Our target was an acyl carrier protein from Streptomyces, a small helical protein of the kind that ferries growing acyl chains between enzymes.

Target sequence: MTDSYRMISDRLRDYFGIAEALITADRTFKDLEVDSITLVELLVILEEDTGIQLSQDATALSTDLTLQQAAHFLDQACKSPTAAAGTK

Starting nanobody, numbered sequentially along its chain: QVQLQESGGGLVQPGGSLRLSCTASESSSSIVVVGWYRQISGKERELVARIRLGDDTTDYSDSVKGRFTITRDNTKNTVYLQMNSLKRGDTAVYYCNALLALDTGVDNIWGQGTQVTVSS

The predicted pose of the binder on its target:
């Protein structure tokens, strides 16, 4: 998992038809006219693509988030469960 | 607000069947996806099956494909998980989850869980 921003931006372009020129890291989903239903659909698409369970943290998602913040959310969700496997 | 109530768990022998039910406390157009997750003792919660309410598209984990079926009955605000050919490895607490599209945000709602135990 090395490019969560690219995964998000590609899906916004390819599944939802958002013009590539409008897709920048500092824009919010609201800026791109992405509503909350579309945000849920994006969450599901990302789960299918990554195999990682994102729905447990879905309340962190909002149309007020920037794309960079959403990429950070995906990066955090893609980390291995490390609590039980800690370095001790 | 919307609450989820699970039922149908219990003790069953290997090869047996159970049907889980997840009933929403009220009809709501905000509910977009309903799914079943399970937590096997000592493991993280994992997706079992889900259904998108807009078009009834379903998705299943590989471990349950061909054995489990998710369906819904809109007249009862209920989603079902039919579990056939149960194995000891299916023993877990099963949770219902709903993903909601609110005005500006996404929410999820979890049931309290129902125990399924497959043992002879």
């Amino acid at each position: 998992m090395t490019d969560s921003y690219r995964m998000i931006s590609d899906r916004l372009r390819d599944y939802f038809g958002i013009a590539e020129a409008l897709i920048t890291a500092d824009r919010t989903f609201k800026d791109l006219e992405v509503d909350s239903i579309t945000l849920v659909e994006l969450l599901v698409i990302l789960e299918e693509d990554t195999g990682i369970q994102l729905s447990q943290d879905a309340t962190a998602l909002s149309t007020d988030l920037t794309l960079q913040q959403a990429a950070h959310f995906l990066d955090q969700a893609c980390k291995s469960p490390t609590a039980a496997a800690g370095t001790k | 607000q919307v609450q989820l109530q699970e039922s149908g768990g219990g003790l069953v022998q290997p090869g047996g069947s159970l049907r889980l039910s997840c009933t929403a406390s009220e009809s709501s157009s905000s509910i977009v996806v309903v799914g079943w997750y399970r937590q096997i003792s000592g493991k993280e919660r994992e997706l079992v099956a889900r259904i998108r309410l807009g078009d009834d598209t379903t998705d299943y984990s590989d471990s349950v494909k061909g054995r489990f079926t998710i369906t819904r009955d809109n007249t009862k605000n209920t989603v079902y998980l039919q579990m056939n050919s149960l194995k000891r490895g299916d023993t877990a607490v099963y949770y219902c989850n709903a993903l909601l599209a609110l005005d500006t945000g996404v929410d999820n709602i979890w049931g309290q869980g129902t125990q399924v135990t497959v043992s002879s």

The site on the target centred on a helix with a greasy face, I37, L39, V40, L43 and V44, bordered by acidic E41, E47 and E48, and continued along the stretch from Q53 to D64. The nanobody's CDR3 lay across the greasy face, while its CDR2 met the acids. Every structure and binding verdict here was computed, and none was measured.

## Step 1: D103Y and V106M

According to the prediction, the D103Y, V106M variant bound far worse than the starting design. Binder D103 had only grazed target S36, but V106 had nestled among target L39, V40, A58 and L61. Methionine may have been too long there, though without a reliable pose we couldn't tell.

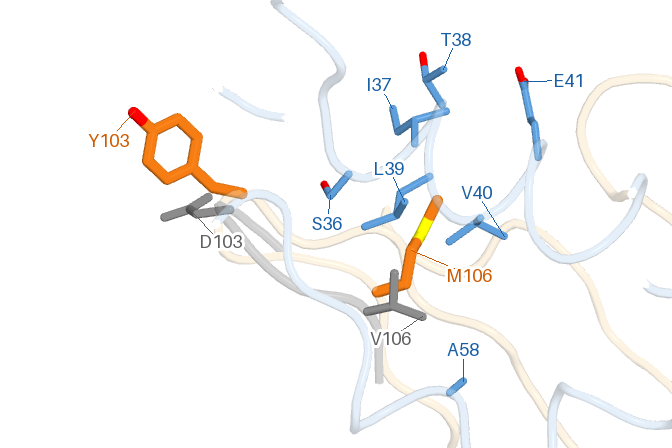
V106M and D103Y overlaid on the earlier pose near target S36, L39 and V40, with old side chains gray, new ones orange and target residues blue. In every panel, a dashed line is a polar contact in that particular model; the text follows the consensus of the predictions, so the two can differ.

## Step 2: L100N and A101H

Predicted binding after L100N and A101H was much weaker, and no trustworthy complex emerged. Binder L100 had brushed target V40, and A101 had rested against target S36 and I37. Both replacements were more polar, perhaps a poor match for this greasy surface.

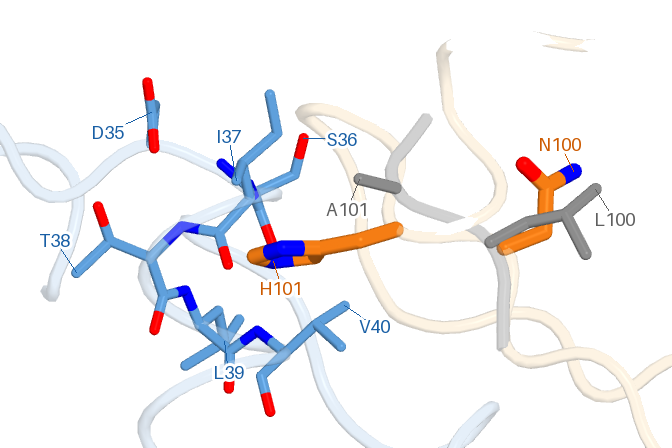
A101H and L100N overlaid on the earlier pose near target S36, I37 and V40.

## Step 3: R52H and G54M

Checked in silico, R52H with G54M looked like an upgrade, and became the running best. Binder position 52 traded a salt bridge with target E48 for a hydrogen bond to E41 and contact with V44. Methionine reached target I37, where glycine had made no steady contact. Together they plausibly covered more of the greasy helix.

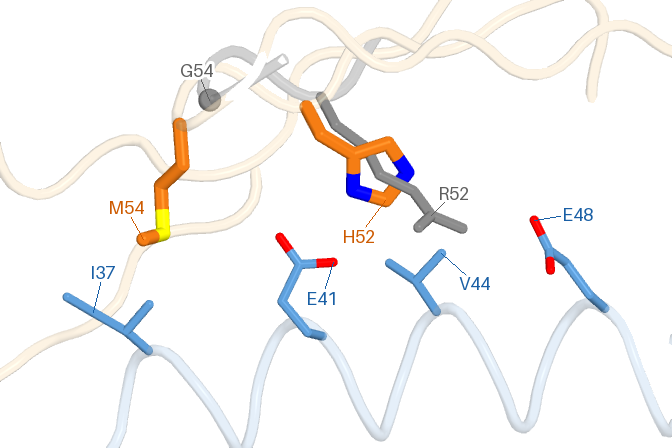
R52H and G54M with target I37, E41, V44 and E48.

## Step 4: L99F and V106F

Put simply, L99F with V106F was predicted to make the binder stick far less tightly. Binder L99 had touched target V40, L43 and S55, with V106 also against V40. Placing rings at both positions may have crowded that patch, but the pose was too uncertain to say.

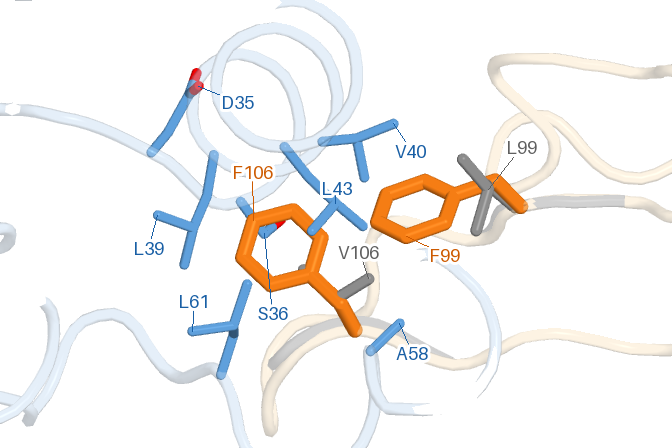
V106F and L99F overlaid on the earlier pose near target L39, V40 and L43.

## Step 5: V32L and N108D

The V32L, N108D variant was predicted to bind worse than the running best. Leucine kept valine's contacts with target I37 and V40. Aspartate lay against target S55, Q56 and A58, but lost asparagine's hydrogen bond to the S55 backbone. Adding negative charge near an acidic protein may also have hurt.

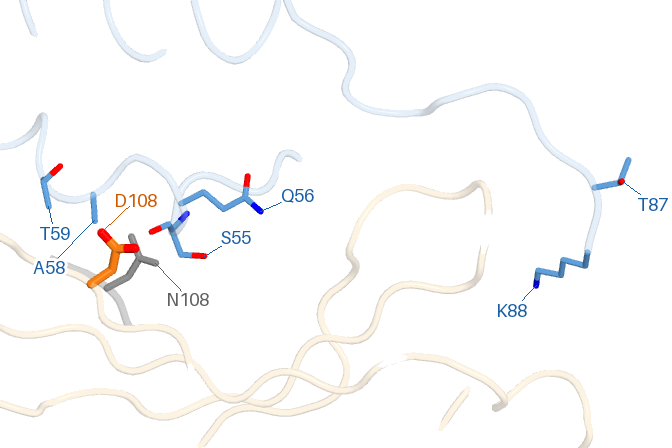
N108D with target S55, Q56 and A58.

## Step 6: A101H and G105S

Modelled binding after A101H and G105S was weaker. Histidine kept alanine's contacts with target S36 and I37 and hydrogen-bonded to S36, while serine pressed against target S62, which glycine had only skimmed. These added contacts didn't explain the decline.

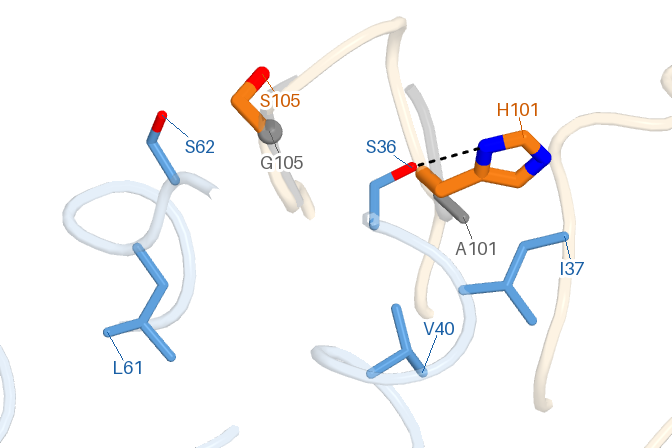
A101H and G105S with target S36, I37 and S62.

## Step 7: L99Y and N108A

In silico, L99Y with N108A looked like a large upgrade, and both changes were carried forward. Tyrosine kept leucine's contacts, extended to target V44 and E47, and hydrogen-bonded to E47 and the S55 backbone. Alanine still touched target S55 but gave up asparagine's bond there. Tyrosine seemed suited to this boundary, offering a ring for the greasy side and a hydroxyl for the polar side.

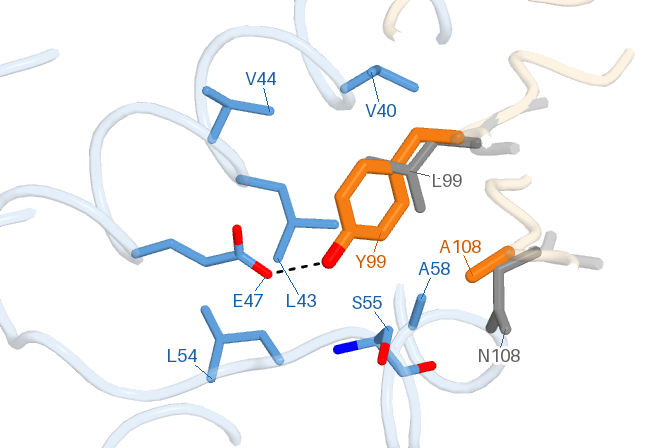
L99Y and N108A with target V40, L43, E47 and S55.

## Step 8: V32Y and Y99N

V32Y with Y99N was expected to loosen the binder's hold greatly, and gave no dependable pose. Binder V32 had sat against target I37, V40 and E41, possibly with little room for a ring. Asparagine was probably too short and polar to replace Y99 across target V40, L43 and V44.

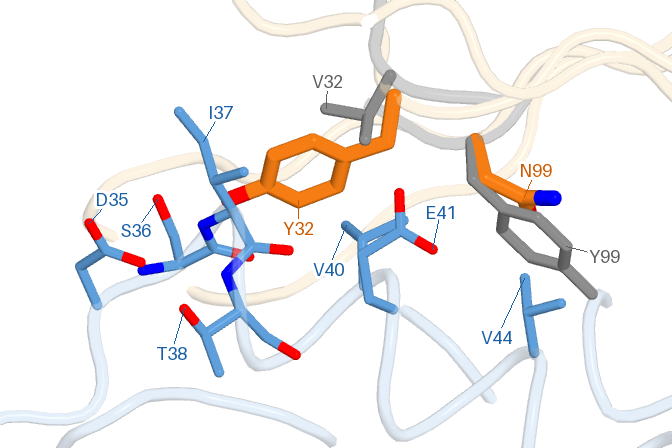
Y99N and V32Y overlaid on the earlier pose near target I37, V40 and V44.

## Step 9: H52R and T57S

According to the prediction, the H52R, T57S variant bound worse than the running best. Arginine turned histidine's hydrogen bond with target E41 into a salt bridge but lost contact with V44, as did binder V33. Binder position 57 had no steady contact either way. Charge pairing apparently didn't repay the lost nonpolar contact.

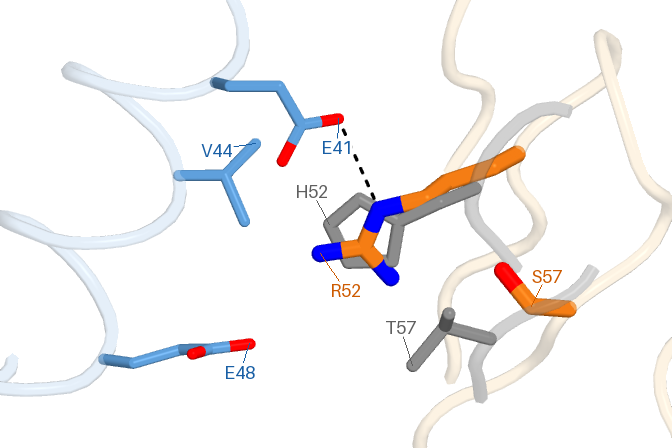
H52R and T57S with target E41, V44 and E48.

## Step 10: D55S, N97Q and V106I

Predicted binding after D55S, N97Q and V106I was stronger, making this the running best. Isoleucine kept valine's contacts with target L39, V40 and L61 and reached A58, though the backbone bond to L61 went. Binder position 55 stayed clear of the target, and position 97 still just grazed target S55. Binder Y37 and Y99 gained hydrogen bonds to target Q53. Fuller packing or less negative charge could have helped.

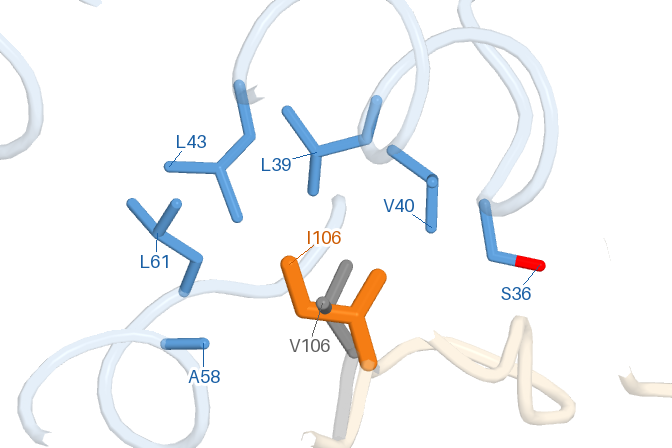
V106I with target L39, V40, A58 and L61.

## Step 11: Y99L and G105A

Checked computationally, Y99L with G105A looked like a downgrade. Leucine kept only target V40, losing tyrosine's broad contact and its bonds to E47, Q53 and S55. Alanine, like glycine, merely skimmed the target, so losing tyrosine was the likelier cause.

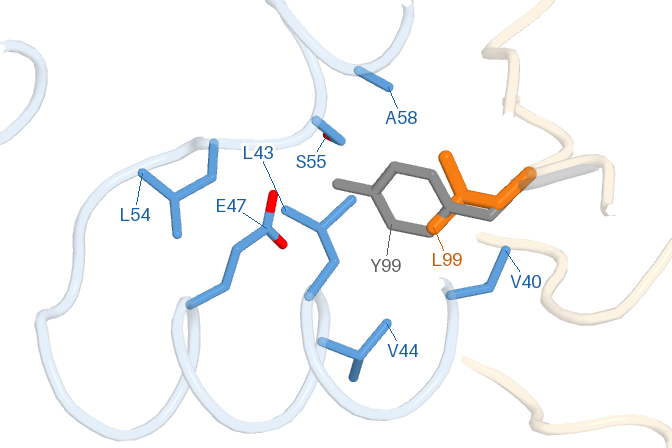
Y99L with target V40, L43, E47 and S55.

## Step 12: V32Q, H52R and Y99L

Put simply, V32Q, H52R and Y99L left the binder sticking far less tightly in the model. Glutamine kept target I37 but lost V40, and leucine again touched only V40. Arginine replaced histidine's hydrogen bond with salt bridges to target E41 and E48, which seemingly couldn't offset the thinner packing.

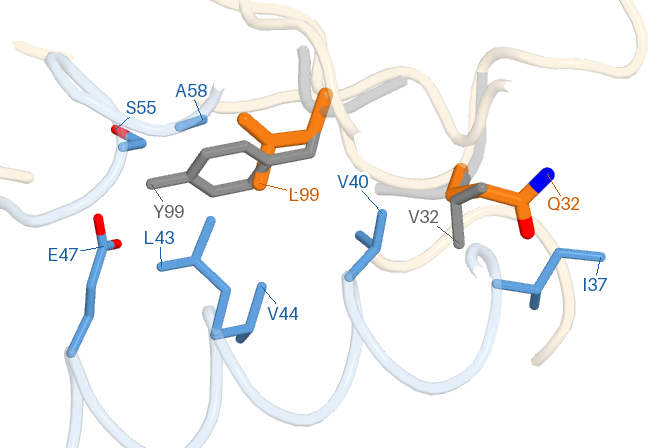
Y99L and V32Q with target I37, V40 and E47.

## Step 13: R50L, A101W and I106M

The R50L, A101W, I106M variant was predicted to bind far worse than the running best, with no credible pose. Leucine couldn't replace binder R50's salt bridges to target E47 and E48. Tryptophan may also have crowded target S36 and I37, and methionine may have fitted isoleucine's niche poorly.

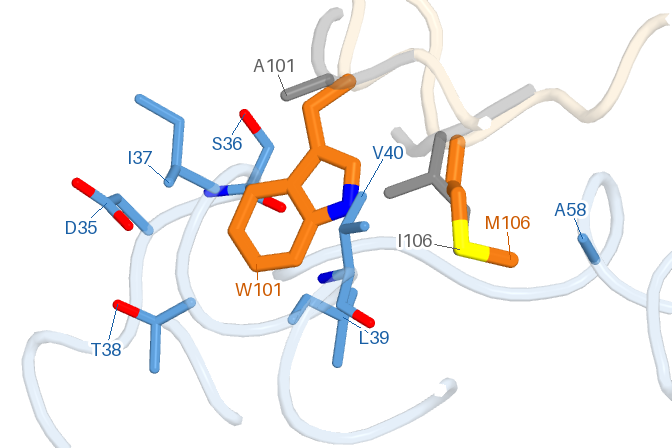
A101W and I106M overlaid on the earlier pose near target S36, I37 and L39.

## Step 14: Y99L and I106V

Computed binding after Y99L and I106V was weaker. Leucine once more held only target V40, while valine kept target L39 and V40 but lost A58 and L61. Both smaller side chains presumably left the greasy face less well covered.

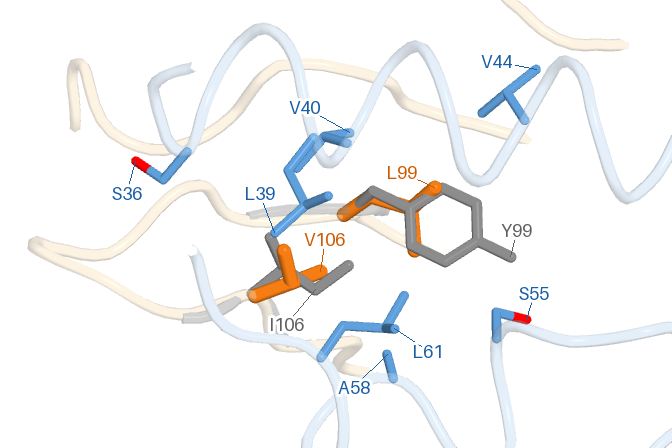
Y99L and I106V with target L39, V40, A58 and L61.

## Step 15: Q97R, L102N and D107E

In silico, Q97R, L102N and D107E looked like a large downgrade. Unlike glutamine, arginine bonded to target E47 and the L54 backbone, but binder R50 lost its own E47 bridge, suggesting competition. Binder position 102 kept its backbone bond to target S36, and position 107 stayed peripheral.

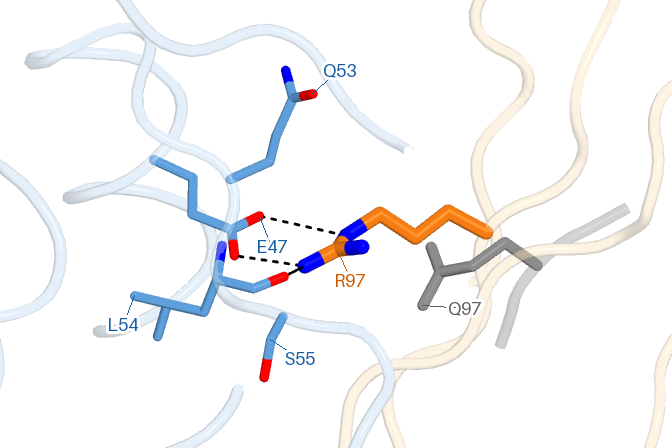
Q97R with target E47, Q53, L54 and S55.

## Step 16: Q97N, Y99I and T104P

Q97N, Y99I and T104P were predicted to make the binder cling much less tightly. Isoleucine retained only target V40 of tyrosine's contacts, and asparagine lost glutamine's light touch on target S55. Proline kept a backbone link to target T63 and met D64, but may have distorted the loop, since binder L102 lost its bond to target S36.

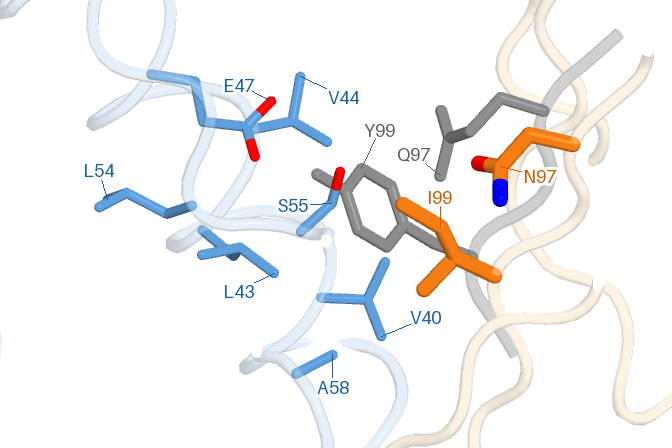
Y99I and Q97N with target V40, E47 and S55.

## Step 17: H52W and A108L

According to the prediction, the H52W, A108L variant bound far worse than the running best. Tryptophan touched target V44 but lost histidine's bond to E41, while leucine, like alanine, met target S55. Binder V32 and V33 lost contacts with the helix, as though the added bulk had pushed them away.

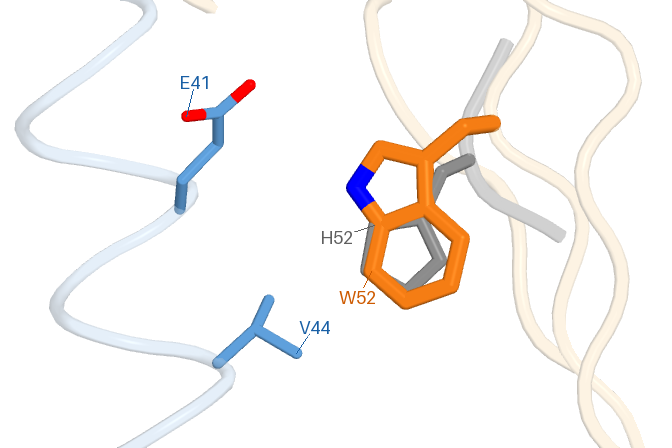
H52W with target E41 and V44.

## Step 18: G105L and I106L

Modelled binding after G105L and I106L was much weaker. Binder position 105 still hardly met the target, while L106 swapped target A58 for S36 and regained the L61 backbone bond. Elsewhere, binder Y37 and Y99 lost their bonds to target Q53, hinting that the binder had shifted.

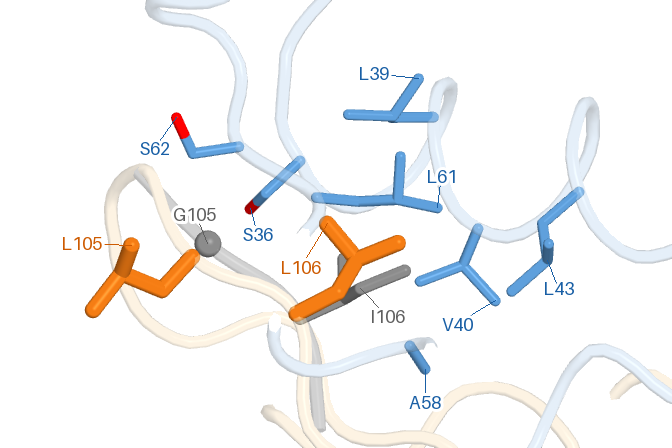
I106L and G105L with target S36, L39, A58 and L61.

## Step 19: R50G and A101K

Checked computationally, R50G with A101K looked like a large downgrade and produced no reliable complex. Glycine removed the side chain that had touched target V44 and paired with E47 and E48. Lysine put a long, charged group beside target S36 and I37, where alanine had sat. Either could have been responsible.

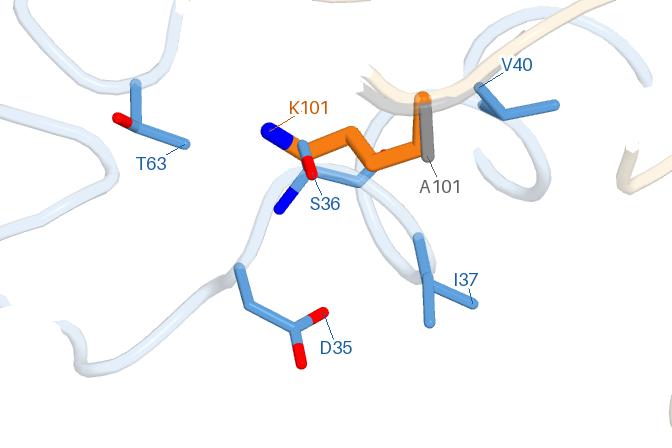
A101K overlaid on the earlier pose near target S36, I37 and V40.

## What the predictions favored

The best design came from step 10 and carried R52H, G54M, D55S, N97Q, L99Y, V106I and N108A. It had a confidently modelled interface and was predicted to bind far better than the start.

Final sequence: QVQLQESGGGLVQPGGSLRLSCTASESSSSIVVVGWYRQISGKERELVARIHLMSDTTDYSDSVKGRFTITRDNTKNTVYLQMNSLKRGDTAVYYCQAYLALDTGIDAIWGQGTQVTVSS

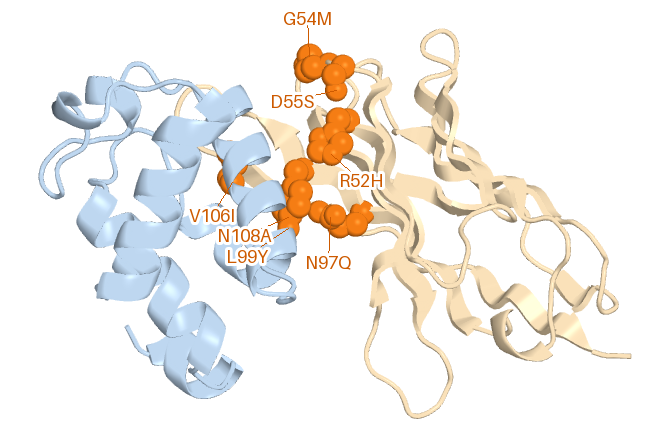
The whole final complex, with the target pale blue, the binder pale orange and side chains that differ from the start as orange spheres.

Because changes always came in groups, each preference was an inference. The predictions favored covering the target's greasy helix with modest aliphatic side chains at binder V32, V33 and I106. They favored tyrosine at binder 99, spanning that face and bonding to target E47, Q53 and S55. At the acidic edge they favored binder R50 for target E47 and E48, and compact H52 for target E41. Small binder residues A101, G105 and A108 accompanied the best result, along with backbone bonds from binder L102 and T104 to target S36 and T63, and framework Y37 and W110 beside target Q53 and S55.

The things to avoid, by these predictions, were removing binder R50 or Y99, adding bulk at 101, 105 or 108, putting methionine or phenylalanine at 106, and gaining salt bridges at the expense of close nonpolar contact.